Tuning a nanobody against a helix-turn-helix regulator

The target is a helix-turn-helix transcriptional regulator from Agathobaculum, or possibly one domain of it: MYGSKYKIIYPALEAWMRANRVSISRLAEMSGVSETTMQNYAYGRHDPRLSLCRRLVELTGIPFEELFNEK

The starting nanobody is: DVQLQESGGGLVQAGGSLRLSCAASGSISSFYAMGWWRQAPGKEREFVARILIGINTYLADSVKGRFTISIDSAENTLALQMNRLKPEDTAVYYCFAFNGRSYWGQGTQVTVSS

Predicted structure:
């Protein structure tokens, strides 16, 4: 089984992506960043820039504190 | 540049209905998403509803079952049908569009009297 290296660390984002059938590749395209950049944020390798966080809140409609909660 | 113009706001009694429309200056099919947000006095702007173009729709829990979001391709407009309105729905409603950048309309006032 995959370890945390390939797990989306934001449960609300993951749930939103599953419910809407949006892949990381598609989310990256919609957000105007590369797939690698989106993977780095989603898998917790890098923190997302505030501008990307804002765009994801606006796109998903999920409040920032819920969307980026790692628990 | 993208321009969004809302219409259909107004004063209505609780339990009533309103239909908001949002006209876009370019083809709606050029966006990844369109939707509605609202802002009540003294509160932060909050999500109401959105369409992922060609994929699905989503509504906030507070409006689910009462509001419906749709696109009229022939008129090139986004619509929000608001039924069984409550005083807590009182707010300025903003049309939102997203193509990698966010675009906002100027807002239309919805006032629901008890």
């Amino acid at each position: 089984m995959y370890g945390s290296k390939y797990k989306i660390i934001y449960p609300a984002l993951e749930a939103w992506m599953r419910a809407n059938r949006v892949s990381i590749s598609r989310l990256a395209e919609m957000s105007g960043v590369s797939e690698t950049t989106m993977q780095n944020y989603a898998y917790g390798r890098h923190d997302p820039r505030l501008s990307l966080c804002r765009r994801l809140v606006e796109l998903t409609g999920i409040p920032f504190e819920e969307l980026f909660n790692e628990k | 540049d993208v321009q969004l113009q809302e219409s259909g706001g107004g004063l209505v009694q609780a339990g009533g209905s309103l239909r908001l429309s949002c006209a876009a200056s370019g083809s709606i099919s050029s966006f990844y998403a369109m939707g509605w947000w609202r802002q009540a006095p003294g509160k932060e702007r909050e999500f109401v509803a959105r369409i992922l173009i060609g994929i699905n729709t989503y509504l906030a829990d507070s409006v689910k079952g009462r509001f419906t979001i749709s696109i009229d391709s022939a008129e090139n407009t986004l619509a929000l049908q608001m039924n069984r309105l409550k005083p807590e729905d009182t707010a300025v409603y903003y049309c939102f569009a997203f193509n990698g950048r966010s675009y906002w309309g100027q807002g239309t006032q919805v006032t629901v009297s008890s």

The site is mostly helical, taking in the target's Trp16, Asn20, Glu29, Met30, Arg55, Glu58 and Leu59, with Gly61 in an adjoining loop. The nanobody meets it with framework residues and all three binding loops, CDR1 to CDR3. Its residues are numbered sequentially along the chain, without an antibody numbering scheme.

Every structure and outcome here is computed, and nothing has been measured. Each trial makes one or more swaps in the nanobody and is compared with the baseline, the best design up to that point.

Q: What does L52Y do in CDR2?

A: It ranks lower. The binder's Leu52 rests against the target's Trp16 and Asn20, while the tyrosine variant has no reliably modelled position on the target. A large ring with a hydroxyl may fit this spot poorly.

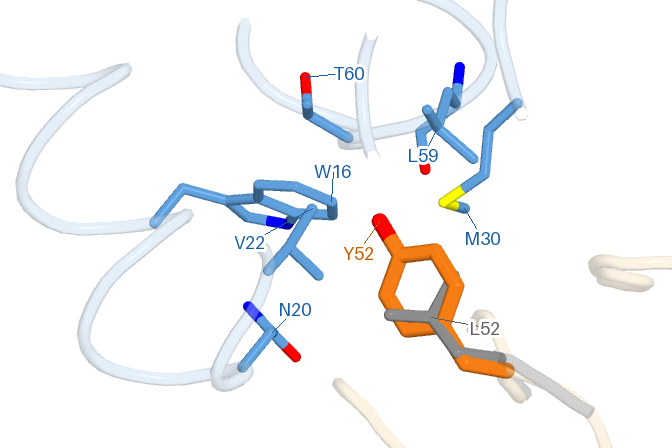
L52Y laid onto the earlier pose near target Trp16 and Asn20, with the old side chain gray, the new one orange and target residues blue. Each close-up shows one of several predicted models, with close polar atoms joined by dashes; the discussion ignores those that don't recur across predictions.

Q: How do G100S and S102R fare together in CDR3?

A: Predicted binding is reduced. The binder's Gly100 grazes target Met30, Ser31 and Arg55, and its Ser102 hydrogen-bonds to target Glu58. With both replaced, the binding mode is uncertain, and neither swap can be singled out.

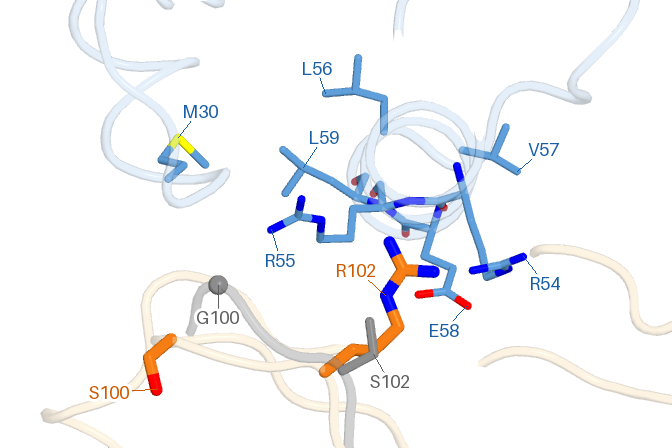
G100S and S102R laid onto the earlier pose, near target Met30, Arg55 and Glu58.

Q: What about A33F in CDR1?

A: This is a poorer predicted binder. The binder's Ala33 only brushes target Leu59, and phenylalanine leaves no dependable model of the complex. There may be too little room for a ring.

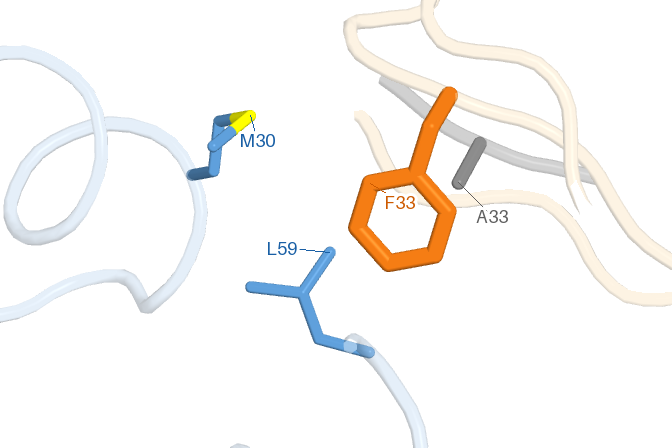
A33F beside target Met30 and Leu59.

Q: What happens with R50N in CDR2?

A: Predicted binding is improved. The binder's Arg50 hydrogen-bonds to target Asn20, whereas Asn50 bonds to the backbone of target Leu59. A short, neutral amide seems better suited to this space than a long, charged chain. R50N joins the baseline.

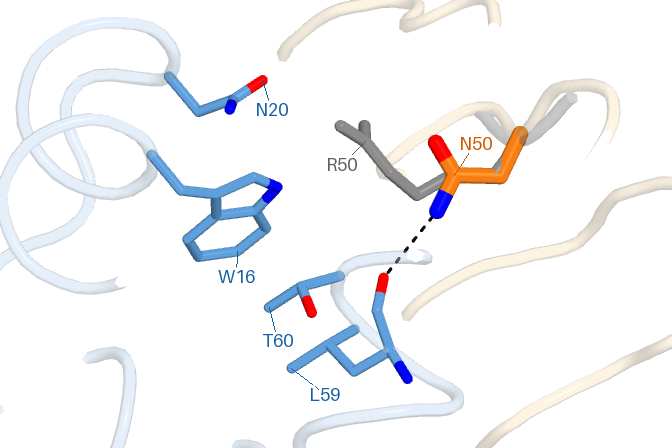
R50N with target Trp16, Asn20, Leu59 and Thr60.

Q: How does F96I do in CDR3?

A: It ranks higher and is kept. Both side chains lean on target Glu58, so the contact changes lie elsewhere. The binder's Tyr58 now touches target Trp16 and Thr60 and hydrogen-bonds to the Leu59 backbone, while the binder's Phe98 leaves target Arg55. The smaller isoleucine may let the nanobody settle differently.

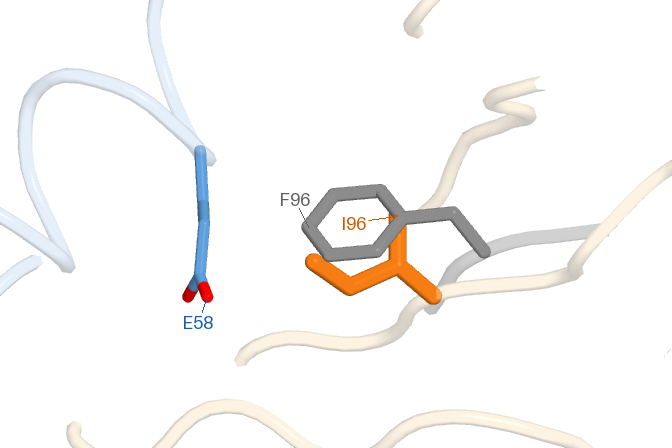
F96I beside target Glu58.

Q: What follows from G100L in CDR3?

A: The variant is expected to be a weaker binder. Leucine retains glycine's backbone hydrogen bond to target Arg55, and the binder's Phe98, Asn99 and Ser102 all gain contact with that arginine. These additions do not explain the decline.

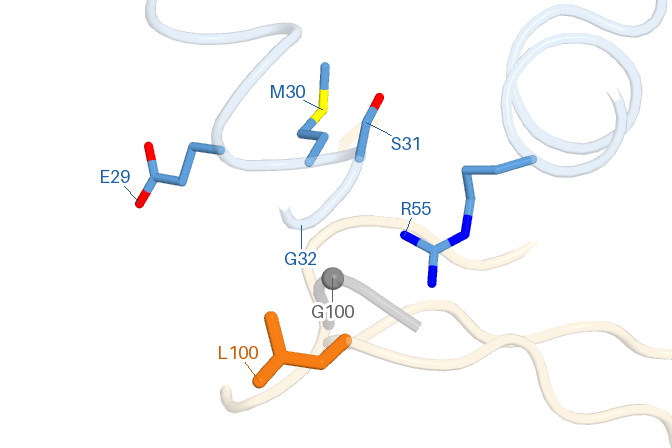
G100L near target Met30, Ser31 and Arg55.

Q: What do L52F and I55V do together in CDR2?

A: The pair ranks lower. The binder's Phe52 keeps target Trp16 but trades Asn20 for Met30. Its Ile55 skims target Asn20, Arg26 and Met30, whereas valine skims only Arg26. Binder Asn56 gains a bond to the target's Asn20 backbone and binder Phe98 regains target Arg55, but binder Tyr58 loses its bond to target Leu59. Either swap could be responsible.

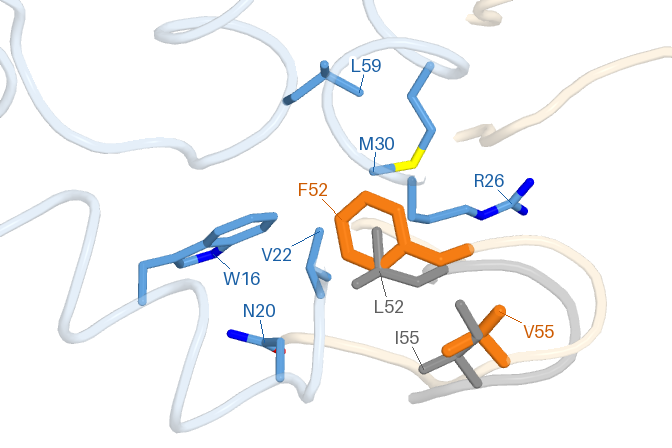
L52F and I55V with target Trp16, Asn20, Arg26 and Met30.

Q: And F98W in CDR3?

A: Predicted binding is reduced. Tryptophan lies against target Glu58 and Leu59, as phenylalanine does, but hydrogen bonds disappear between binder Gly100 and target Arg55 and between binder Trp104 and target Glu58. The larger ring may nudge its neighbours out of place.

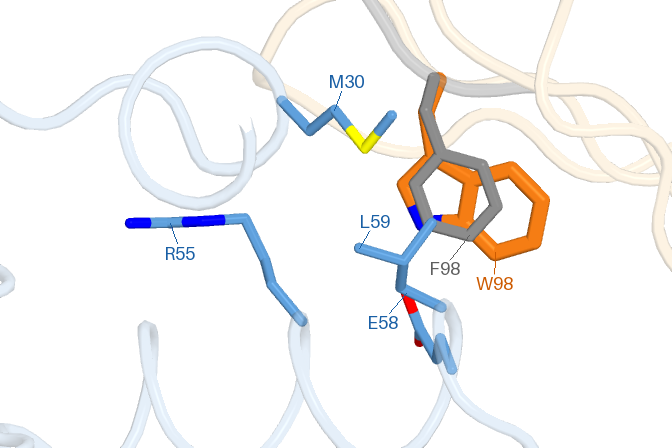
F98W with target Arg55, Glu58 and Leu59.

Q: How does G100N compare?

A: It is a poorer predicted binder. Asparagine preserves the backbone bond to target Arg55, but binder Trp104 loses its hydrogen bond to target Glu58. The polar side chain brings no evident new contact in return.

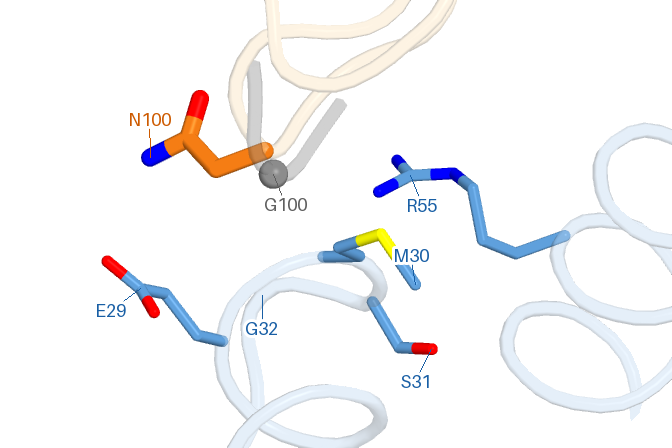
G100N near target Met30, Ser31 and Arg55.

Q: What does N50R, restoring the original residue, do?

A: It ranks far lower. The binder's Arg50 returns to target Asn20, giving up the Leu59 backbone bond. Binder Phe98 regains target Arg55, but binder Tyr58 loses its hold on target Trp16, Leu59 and Thr60. Position 50 thus appears to govern how neighbouring residues meet the target too.

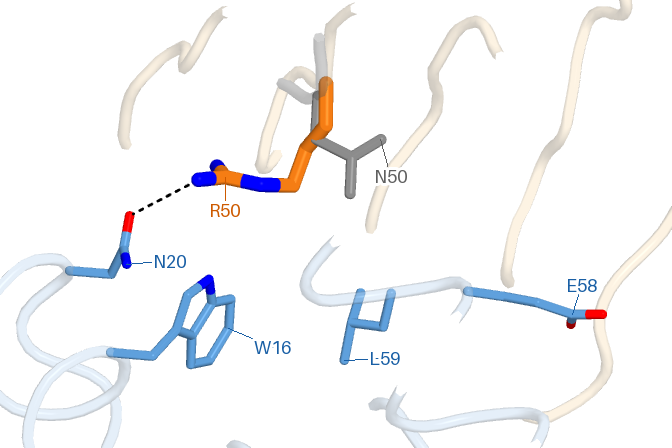
N50R with target Trp16, Asn20, Glu58 and Leu59.

Q: What is the effect of G100V?

A: A weaker binder is expected. Glycine's backbone bond to target Arg55 fades to a faint touch, and binder Trp104 loses its bond to target Glu58, although binder Phe98 reaches Arg55. Branched valine may restrict the shape of the loop.

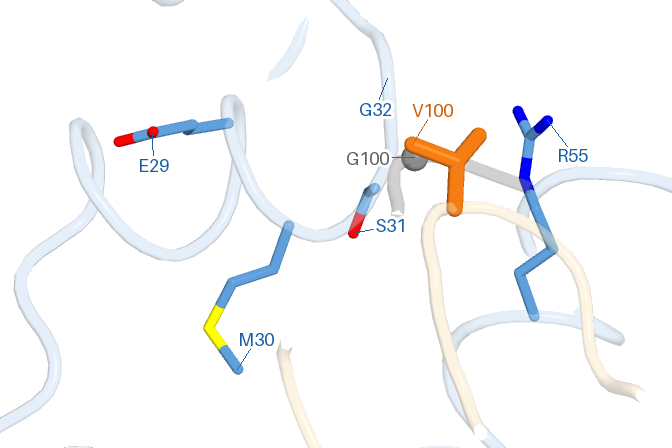
G100V near target Met30, Ser31 and Arg55.

Q: How does L52G turn out?

A: Predicted binding is greatly reduced. Glycine removes the side chain that meets target Trp16 and Asn20, and the nanobody can no longer be placed with confidence. Since the aromatic variants also rank lower, a medium-sized nonpolar group seems to fit best.

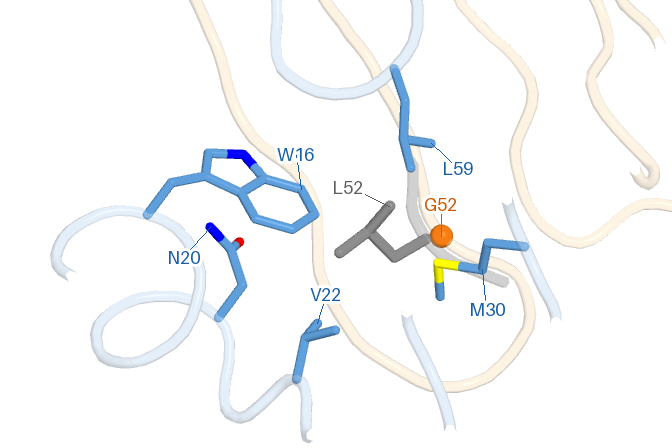
L52G laid onto the earlier pose, near target Trp16 and Asn20.

Q: What does G100S do alone?

A: It ranks lower. The backbone bond to target Arg55 survives, and the contacts offer no explanation. With leucine, asparagine and valine also falling short, the loop may depend on backbone angles that glycine adopts most easily.

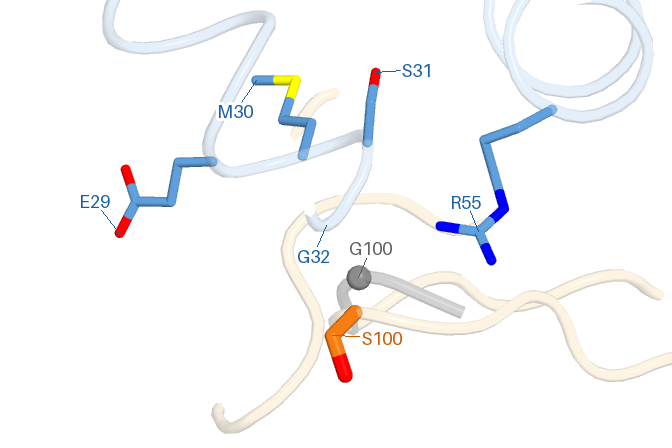
G100S near target Met30, Ser31 and Arg55.

Q: What comes of F98I with R101E in CDR3?

A: The pair makes a better predicted binder, and both swaps are kept. The binder's Ile98 covers target Glu58 and Leu59, as phenylalanine did. Its Arg101 only grazed the like-charged target Arg55, whereas Glu101 forms a salt bridge with it. Binder Ser102 also bonds to Arg55, and binder Gly100 gains a backbone-to-backbone bond with target Met30, though binder Trp104 loses its bond to target Glu58. The charge pairing is a plausible reason, but neither swap is tested alone.

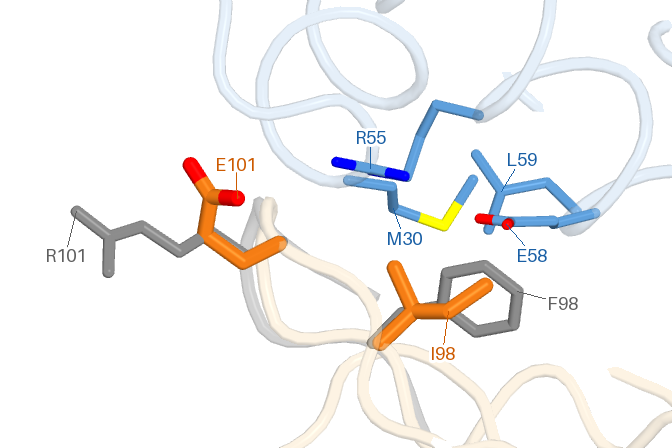
F98I and R101E with target Met30, Arg55, Glu58 and Leu59.

Q: How does G100S fare on this baseline?

A: Predicted binding is reduced. Serine keeps the bond to target Arg55 but loses the one to Met30, and binder Trp104 comes away from target Glu58. Binder Ile98 and Asn99 gain contact with Arg55, yet the loop still seems to need glycine's freedom.

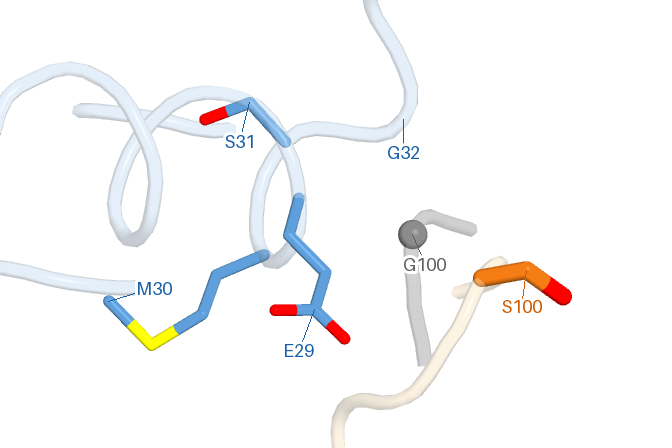
G100S near target Glu29, Met30, Ser31 and Gly32.

Q: What happens with I53T in CDR2?

A: It is expected to be a weaker binder. Both side chains make only glancing contact with target Arg26, but binder Asn56 loses its hydrogen bond to target Asn20. Isoleucine may matter by supporting the loop's shape.

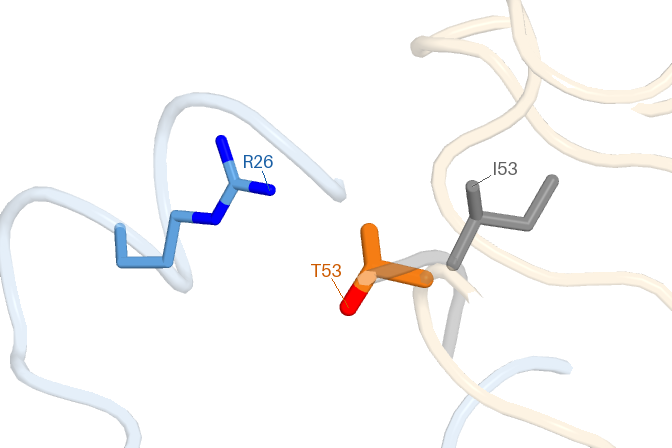
I53T beside target Arg26.

Q: What about L52F in CDR2 with I96R in CDR3?

A: This design ranks far lower. In the baseline, binder Leu52 meets target Trp16 and Asn20, and binder Ile96 meets target Glu58. The variant yields no trustworthy arrangement, so there is no evidence that arginine pairs with that glutamate. The blame cannot be divided between the swaps.

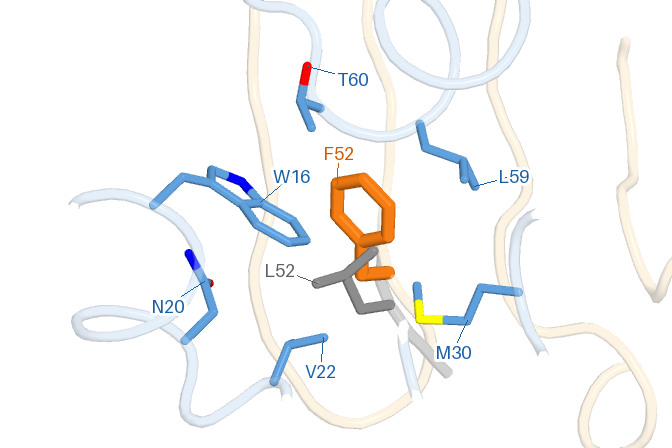
L52F near target Trp16, Asn20 and Met30.

Q: What does I98Y do in CDR3?

A: It is a much poorer predicted binder. Isoleucine sits against target Glu58 and Leu59, while tyrosine contacts Met30, Arg55 and Leu59 and hydrogen-bonds to the Met30 backbone. Binder Gly100 loses its own bond to that backbone, and binder Ser102 loses its bond to target Arg55. As with tryptophan, extra bulk seems to disturb the loop's other contacts.

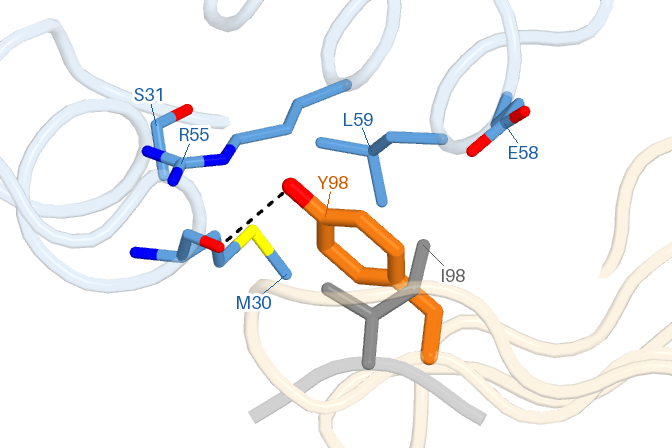
I98Y with target Met30, Arg55, Glu58 and Leu59.

Q: How does Y58K do in CDR2?

A: Predicted binding is improved, and the swap is kept. In this baseline the binder's Tyr58 only brushes target Trp16 and Thr60. Lysine hydrogen-bonds to the Thr60 backbone, so a flexible donor seems more useful here than a loosely engaged ring.

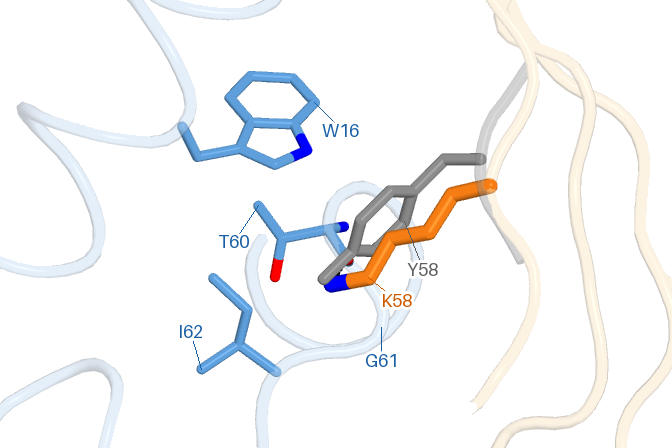
Y58K with target Trp16, Thr60, Gly61 and Ile62.

The best design carries R50N, Y58K, F96I, F98I and R101E. It ranks far higher than the start, and its predicted interface is confident. Its sequence is: DVQLQESGGGLVQAGGSLRLSCAASGSISSFYAMGWWRQAPGKEREFVANILIGINTKLADSVKGRFTISIDSAENTLALQMNRLKPEDTAVYYCIAINGESYWGQGTQVTVSS

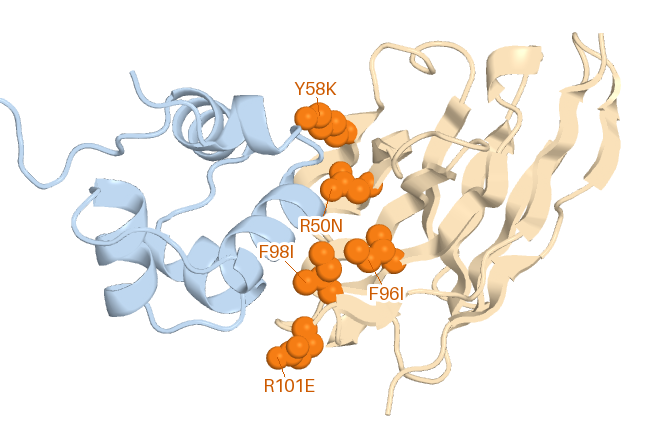
The final complex, with the target pale blue, the binder pale orange and side chains that differ from the start as orange spheres.

So what does this target want? In CDR2, the predictions favor hydrogen-bond donors for the target's backbone: the binder's Asn50 for Leu59 and its Lys58 for Thr60. They also favor the medium-sized, nonpolar binder Leu52 against target Trp16 and Asn20, with binder Ile55 and Asn56 also meeting Asn20 and Ile53 retained.

In CDR3, they favor isoleucine at binder position 96 against target Glu58, and glycine at 100 with Ser102 to hydrogen-bond target Arg55. Binder Ile98, against target Arg55, Glu58 and Leu59, is favored together with Glu101, although the salt bridge does not appear among the final model's contacts. The binder's Tyr32 covers target Glu29 and Met30, and its framework Trp37, Phe47 and Trp104 cover Val57, Glu58 and Gly61, but none of these is varied.

The predictions argue against arginine at binder position 50, rings at 33 or 52, glycine at 52, threonine at 53, tyrosine or tryptophan at 98, and every replacement tried for Gly100. Overall, they favor compact side chains and well-placed hydrogen bonds over added bulk.